Side-chain swaps in a minibinder against a RimJ/RimL family acetyltransferase

A glutamate on a strand, close to a tyrosine and a second glutamate, marks the site studied here on a RimJ/RimL family protein N-acetyltransferase from Actinomycetes. The binder is a helical protein of 70 residues. All structures and outcomes below are computed, and none has been tested in the laboratory.

Target: MTWPASAQWRADVVLRDGGTVCVRALGLDDADALQRFHIGQSAESTYQRFFAPRPRLSPNDLQHLLGVDQNNRVALGVTEIRAGSEEILAVGRFDRYDSDAAELACTVADSDHGRGIASLLLRHLADIGRELGVSRFTAEVLATNTAMIGFLRHTGYTMESRRDDDVLHVEIHLDDVSGPVH

Starting binder: DNKLFSKINILLLLVMAQMEFEELAEKYGKENKEELIKEIEKWIEKQPKIQRKILRRKAERFLIFLKNQQ

Structure prediction before any mutation:
Amino acid sequence: MTWPASAQWRADVVLRDGGTVCVRALGLDDADALQRFHIGQSAESTYQRFFAPRPRLSPNDLQHLLGVDQNNRVALGVTEIRAGSEEILAVGRFDRYDSDAAELACTVADSDHGRGIASLLLRHLADIGRELGVSRFTAEVLATNTAMIGFLRHTGYTMESRRDDDVLHVEIHLDDVSGPVH
Amino acid sequence: DNKLFSKINILLLLVMAQMEFEELAEKYGKENKEELIKEIEKWIEKQPKIQRKILRRKAERFLIFLKNQQ
């Protein structure tokens, strides 16, 4: 039972497409990789640029994104070796805000959609969350984001949603677990 | 299909909001929640309109978090 105390958990996974990825905790040593991931994402869509007017992450941004205690704030990355460099393909995190609740946010690079990465991230985040006493995740999702809504509905977790104009407030319940490991 | 189309700006938006709310809480004190709420709302109103509902829900969670630390 070294997670979350150790924050050194990792898993190597072969995706259905044959690619090998690593799912692991992110920390301050990942600052350069996260910057490259951010810069690549910022250039992919005009829409995304309107919502994230930071072409580069500041040192303070990186500290808040990566300087997590792996208890109240848990950050995982999915990485792949590309041309001898470890590149981040996806980031998932939760921030606990109540005794049994955490806010979930995650993103997968557009070029890596459809590879099962989102499911992989959520499974591991949910396992960690349950070990820490989290029983539900909340998320904000654009109502036009039918792919994310569909994904959340097919996770196997009970999902509830409440629409407020163009945003859905989503709750997923993690109670469907096999219990702590170790 | 497990498509989580580009959410980096949502994640970054939530982190930026957390940073701002922490700065405001430090400046106005955790005990004066009426003034803190006013200052949070002022900051949210400066943001693009499409982001504001997400930011208000983040503010609600932030205030719950602060309450539970007392």

The glutamate is the target's Glu103. The binder's fourth helix lies across it, while the second helix meets a partly nonpolar surface around the target's Val91 and Leu65. Each variant is made from the running best, initially the starting design, and compared with it. Swaps always refer to the binder.

The first variant, M16N with R61H, ranks level with the start and is not kept. In the second helix, Asn16 hydrogen-bonds to the target's Arg54, where methionine rested against Arg54 and Asp61. In the fourth, His61 gives up arginine's salt bridges to the target's Glu103 and Glu140 but hydrogen-bonds to Glu103 and stays against Tyr97. The new polar contacts may offset the losses.

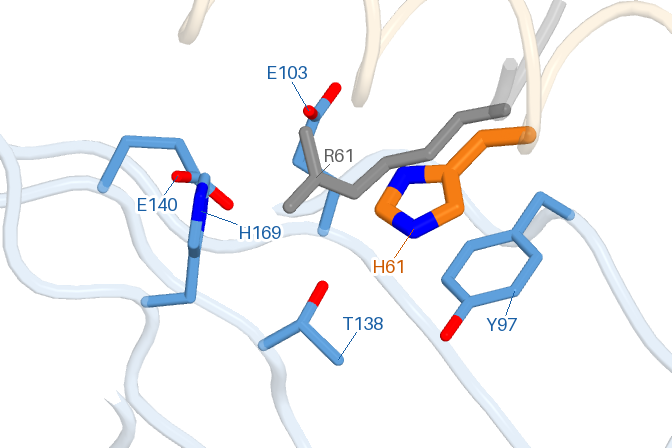
R61H near the target's Tyr97, Glu103 and Glu140, with the old side chain gray, the new one orange and target residues blue. Here and below, any dashes link polar atoms that lie close in one sampled model; the text follows the consensus of the predictions, so the two can differ.

I50L also leaves the ranking unchanged and is set aside. This fourth-helix side chain moves from the target's Phe51 to the adjacent Phe50, trading one nonpolar contact for a similar one.

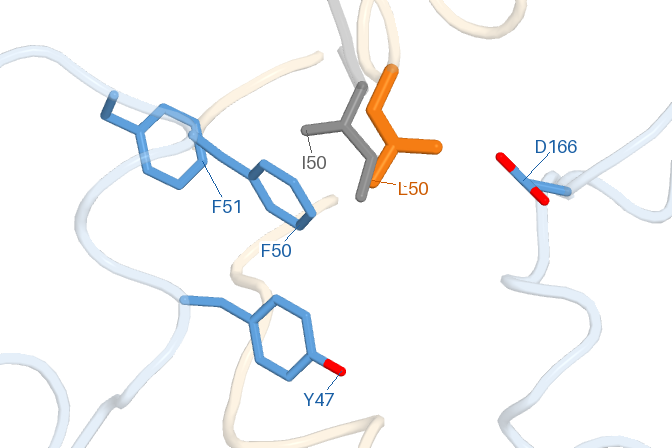
I50L beside the target's Phe50 and Phe51.

With S6H and M19D, the design ranks far lower. Ser6, in the first helix, had hydrogen-bonded to the target's Asp110, and Met19, in the second, had lain against Asn60 and His64. The variant cannot be placed reliably on the target, so its contacts are unknown, and either swap could be responsible.

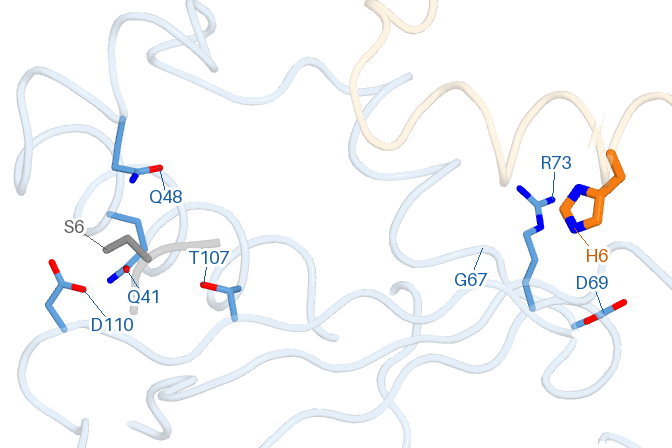
S6H, overlaid on the earlier design's pose, near the target's Gln48, Thr107 and Asp110.

N2F together with I64R ranks lower. Position 2, in the first helix, makes no lasting contact in either form. Arg64, in the fourth, keeps isoleucine's contacts with the target's Tyr97 and Asp98 and adds a salt bridge to Asp98, but approaches Arg136. That repulsion may count against it, as may an exposed phenylalanine.

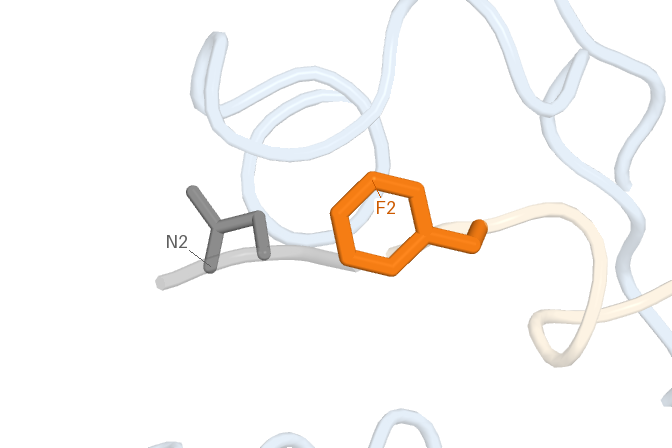
N2F, with the old binder overlaid on the new pose and no target residue close enough to draw.

A lower rank follows from L14E. Leu14, in the second helix, lies against the target's Glu103, and its replacement puts one carboxylate beside another. Repulsion between them is the likely cause.

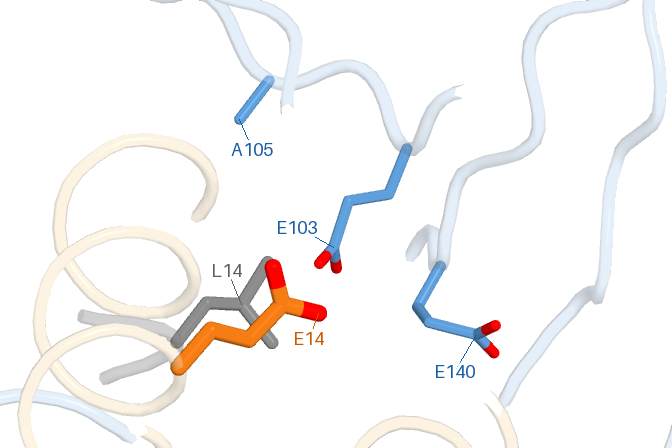
L14E near the target's Glu103, Ala105 and Glu140.

F65Y ranks higher and becomes the running best. The ring, in the fourth helix, still rests against the target's Tyr97, and the residue now hydrogen-bonds to Arg73. The added hydroxyl appears to supply a polar contact without sacrificing the aromatic one.

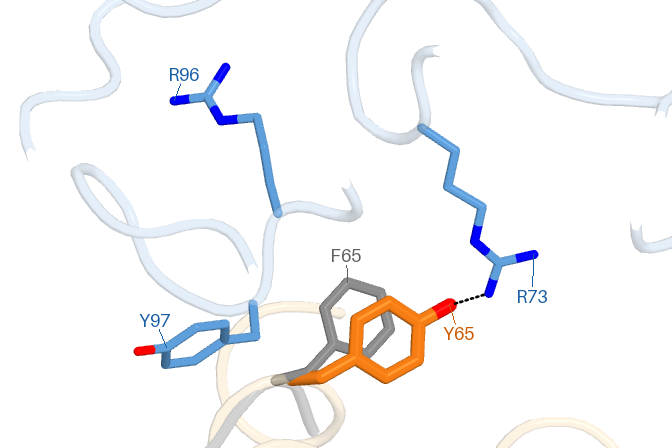
F65Y among the target's Arg73, Arg96 and Tyr97.

The variant carrying K58G ranks far lower. Lys58, in the fourth helix, lies along the target's Glu103 and forms a salt bridge with it. Glycine offers no such contact, and the binder shifts. The lost charge pair probably matters, although glycine may also loosen the helix.

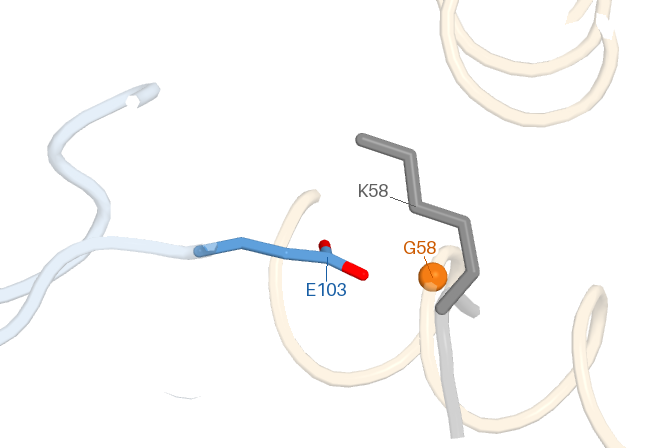
K58G opposite the target's Glu103.

L4N with E22N ranks about the same and is not retained. In the first helix, Asn4 reaches the target's Phe50, where leucine had no steady partner. In the second, Asn22 loses glutamate's salt bridge to the target's Arg73. Either that bridge contributes little or the other swap compensates.

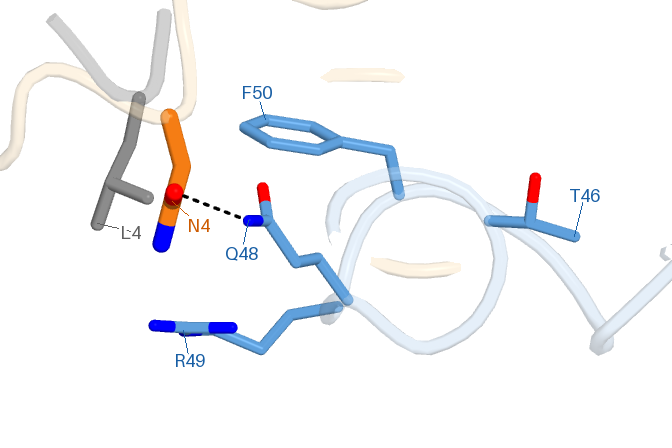
L4N near the target's Gln48, Arg49 and Phe50.

Combining M16I and R56K lifts the design to a higher rank, and both swaps join Tyr65 in the running best. Ile16 touches the target's Arg54, as methionine did, and position 56, in the fourth helix, has no steady target contact before or after. The pose shifts, bringing the binder's Leu4 against the target's Tyr47 and giving the binder's Lys7 a backbone hydrogen bond with Gln48. This reseating may explain the gain, but neither swap can be credited alone.

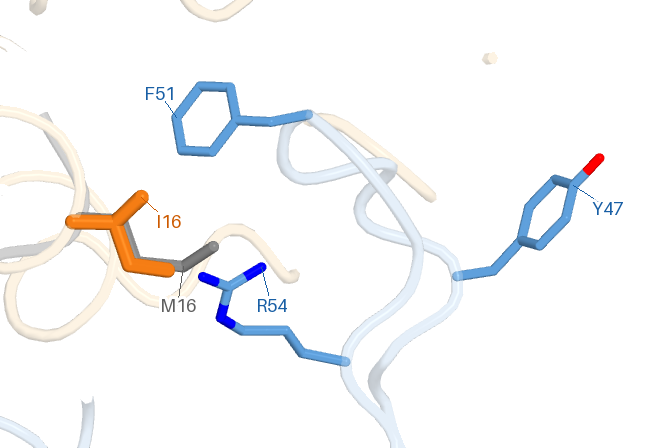
M16I near the target's Tyr47, Phe51 and Arg54.

K58E ranks far lower. The salt bridge to the target's Glu103 gives way to a pair of like charges, the binder moves, and its first helix loses the contacts with Tyr47 and Gln48. Since both removing and reversing the charge are costly, position 58 appears to need a positive partner for Glu103.

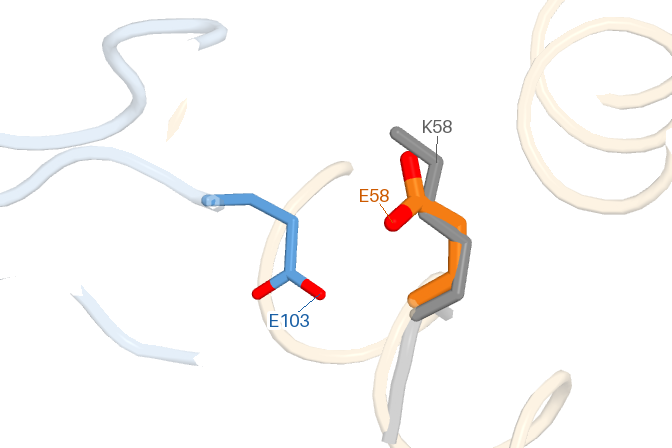
K58E opposite the target's Glu103.

Under K7Q the design ranks lower. Lys7, in the first helix, touches the target's Ser45, bonds with Gln48 and forms a salt bridge to Asp110. In a shifted pose, Gln7 instead meets Thr107 and Val141 and hydrogen-bonds to the backbone of Glu140, while the binder's Leu11 leaves Val91 and Cys106. The lysine's charge may help hold this end of the binder in place.

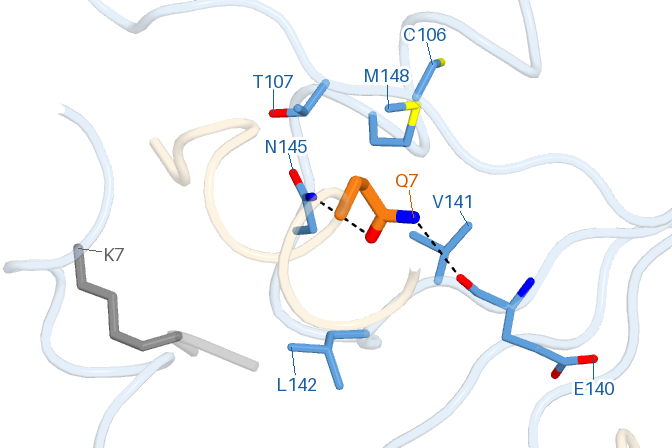
K7Q near the target's Thr107, Glu140 and Val141, with the old binder overlaid on the new pose.

The pair L13Y and E22L, both in the second helix, ranks far lower. Tyr13 reaches the target's Phe51, where leucine had no steady contact, and Leu22 forfeits the salt bridge to Arg73. The binder shifts, losing contacts with the target's Tyr47, Gln48 and Asn60. This variant alone cannot separate the two swaps.

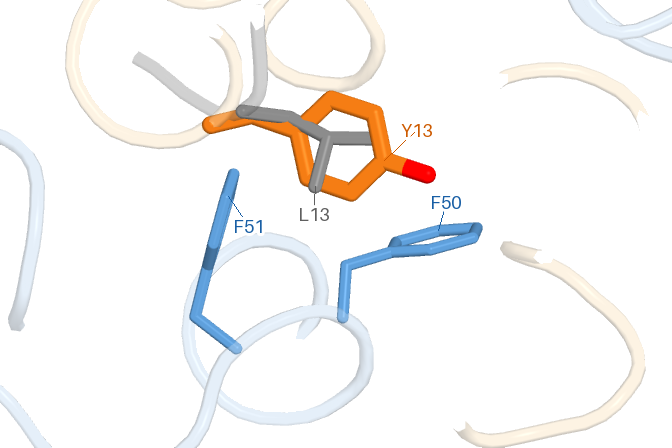
L13Y, in the variant that also carries E22L, beside the target's Phe50 and Phe51.

L4Y makes no appreciable difference to the rank, and leucine stays. Tyr4 meets the target's Thr144 instead of Tyr47, and the binder's Lys7 loses its bond with Gln48. Position 4 seems tolerant, and these two contacts are apparently not essential in themselves.

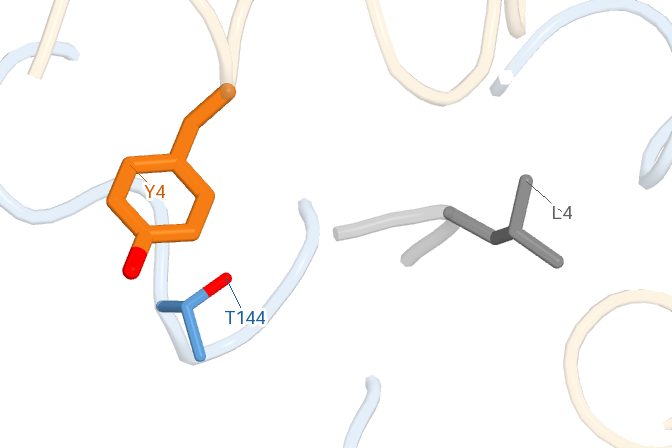
L4Y beside the target's Thr144, with the old binder overlaid on the new pose.

On its own, L13Y ranks far lower, so it is enough to account for the earlier pair's fall. The ring again gains the target's Phe51, while the contacts with Tyr47 and Gln48 disappear and the binder's Leu11 leaves Cys106. The larger side chain may keep its neighbors from seating properly.

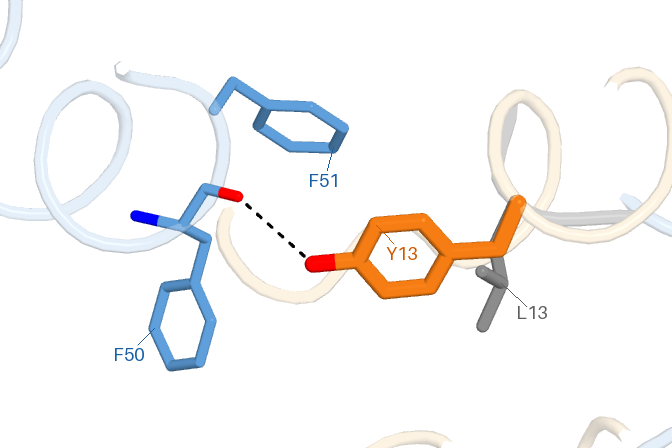
L13Y alone, beside the target's Phe50 and Phe51.

L11A combined with M19K ranks far lower. Leu11, in the second helix, nestles among the target's Val91, Arg93, Ala105, Cys106 and Thr107, whereas alanine only grazes Ala105. Lys19 scarcely reaches Asn60 and His64, which methionine covered, and the pose shifts. Lost nonpolar packing is a plausible cause, though its division between the swaps is unknown.

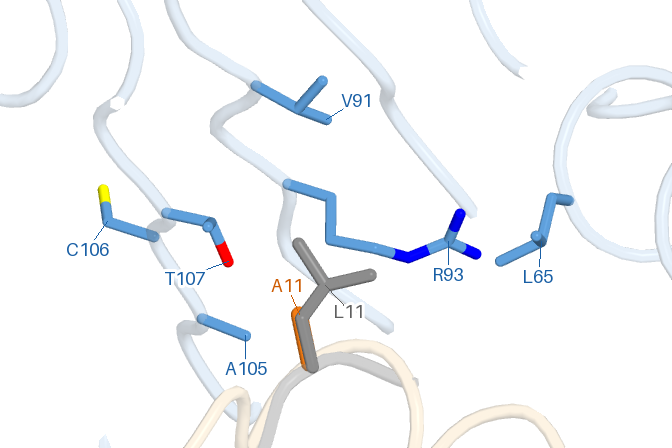
L11A among the target's Val91, Arg93, Ala105, Cys106 and Thr107.

N9D with I64K yields a design that ranks far lower. Asn9, in the loop after the first helix, only brushes the target's Gln48 and Thr107, while Asp9 lies against Tyr47. Lys64 keeps the target's Tyr97 and Asp98 and adds a salt bridge to the latter, but the binder's Lys58 no longer lies along Glu103, and Leu4 and Lys7 lose Tyr47 and Gln48. The swapped residues' own contacts do not explain so large a fall.

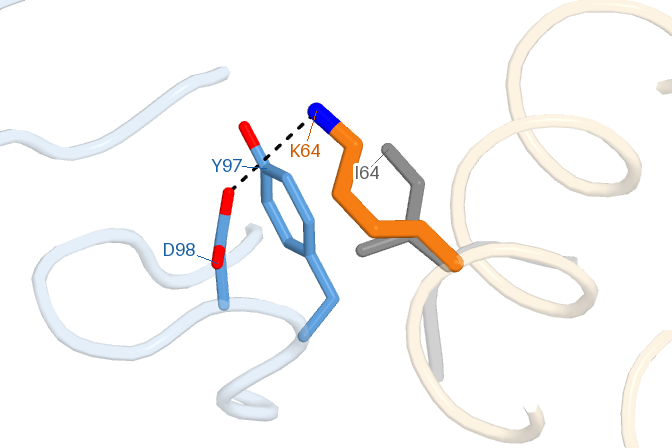
I64K beside the target's Tyr97 and Asp98.

The best design overall carries F65Y, M16I and R56K. It ranks far higher than the start, and its interface is predicted with confidence.

Final binder: DNKLFSKINILLLLVIAQMEFEELAEKYGKENKEELIKEIEKWIEKQPKIQRKILKRKAERFLIYLKNQQ

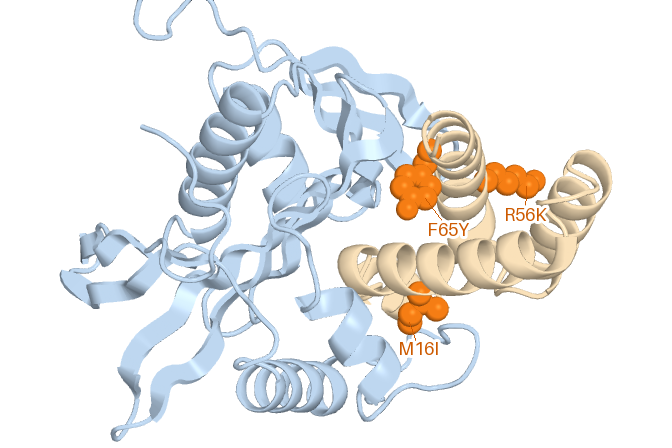
The final complex, with the target pale blue, the binder pale orange and the side chains that differ from the start as orange spheres.

The predictions favor a binder that meets the target's acidic residues with positive charge. The clearest case is Lys58 against Glu103, followed by Lys7 near Asp110. The binder's Arg61 and Lys53 also pair with acids, although histidine at 61 is tolerated alongside M16N and position 53 is untested. At position 65, tyrosine is preferred to phenylalanine, lying against the target's Tyr97 and bonding to Arg73.

The binder's second helix supplies the nonpolar contacts, with Leu11 on the strands around the target's Val91, and Val15 and Met19 against His64. The evidence for keeping Leu11 and Met19 comes only from paired swaps, as does that for Ile16 and Lys56. Positions 4 and 50 accept the alternatives tried. The predictions argue against an acid at 14 or 58, glycine at 58 and tyrosine at 13, and both variants with a positive residue at 64 rank lower despite a new salt bridge. An added contact is therefore no guarantee of stronger predicted binding, particularly when existing ones are displaced.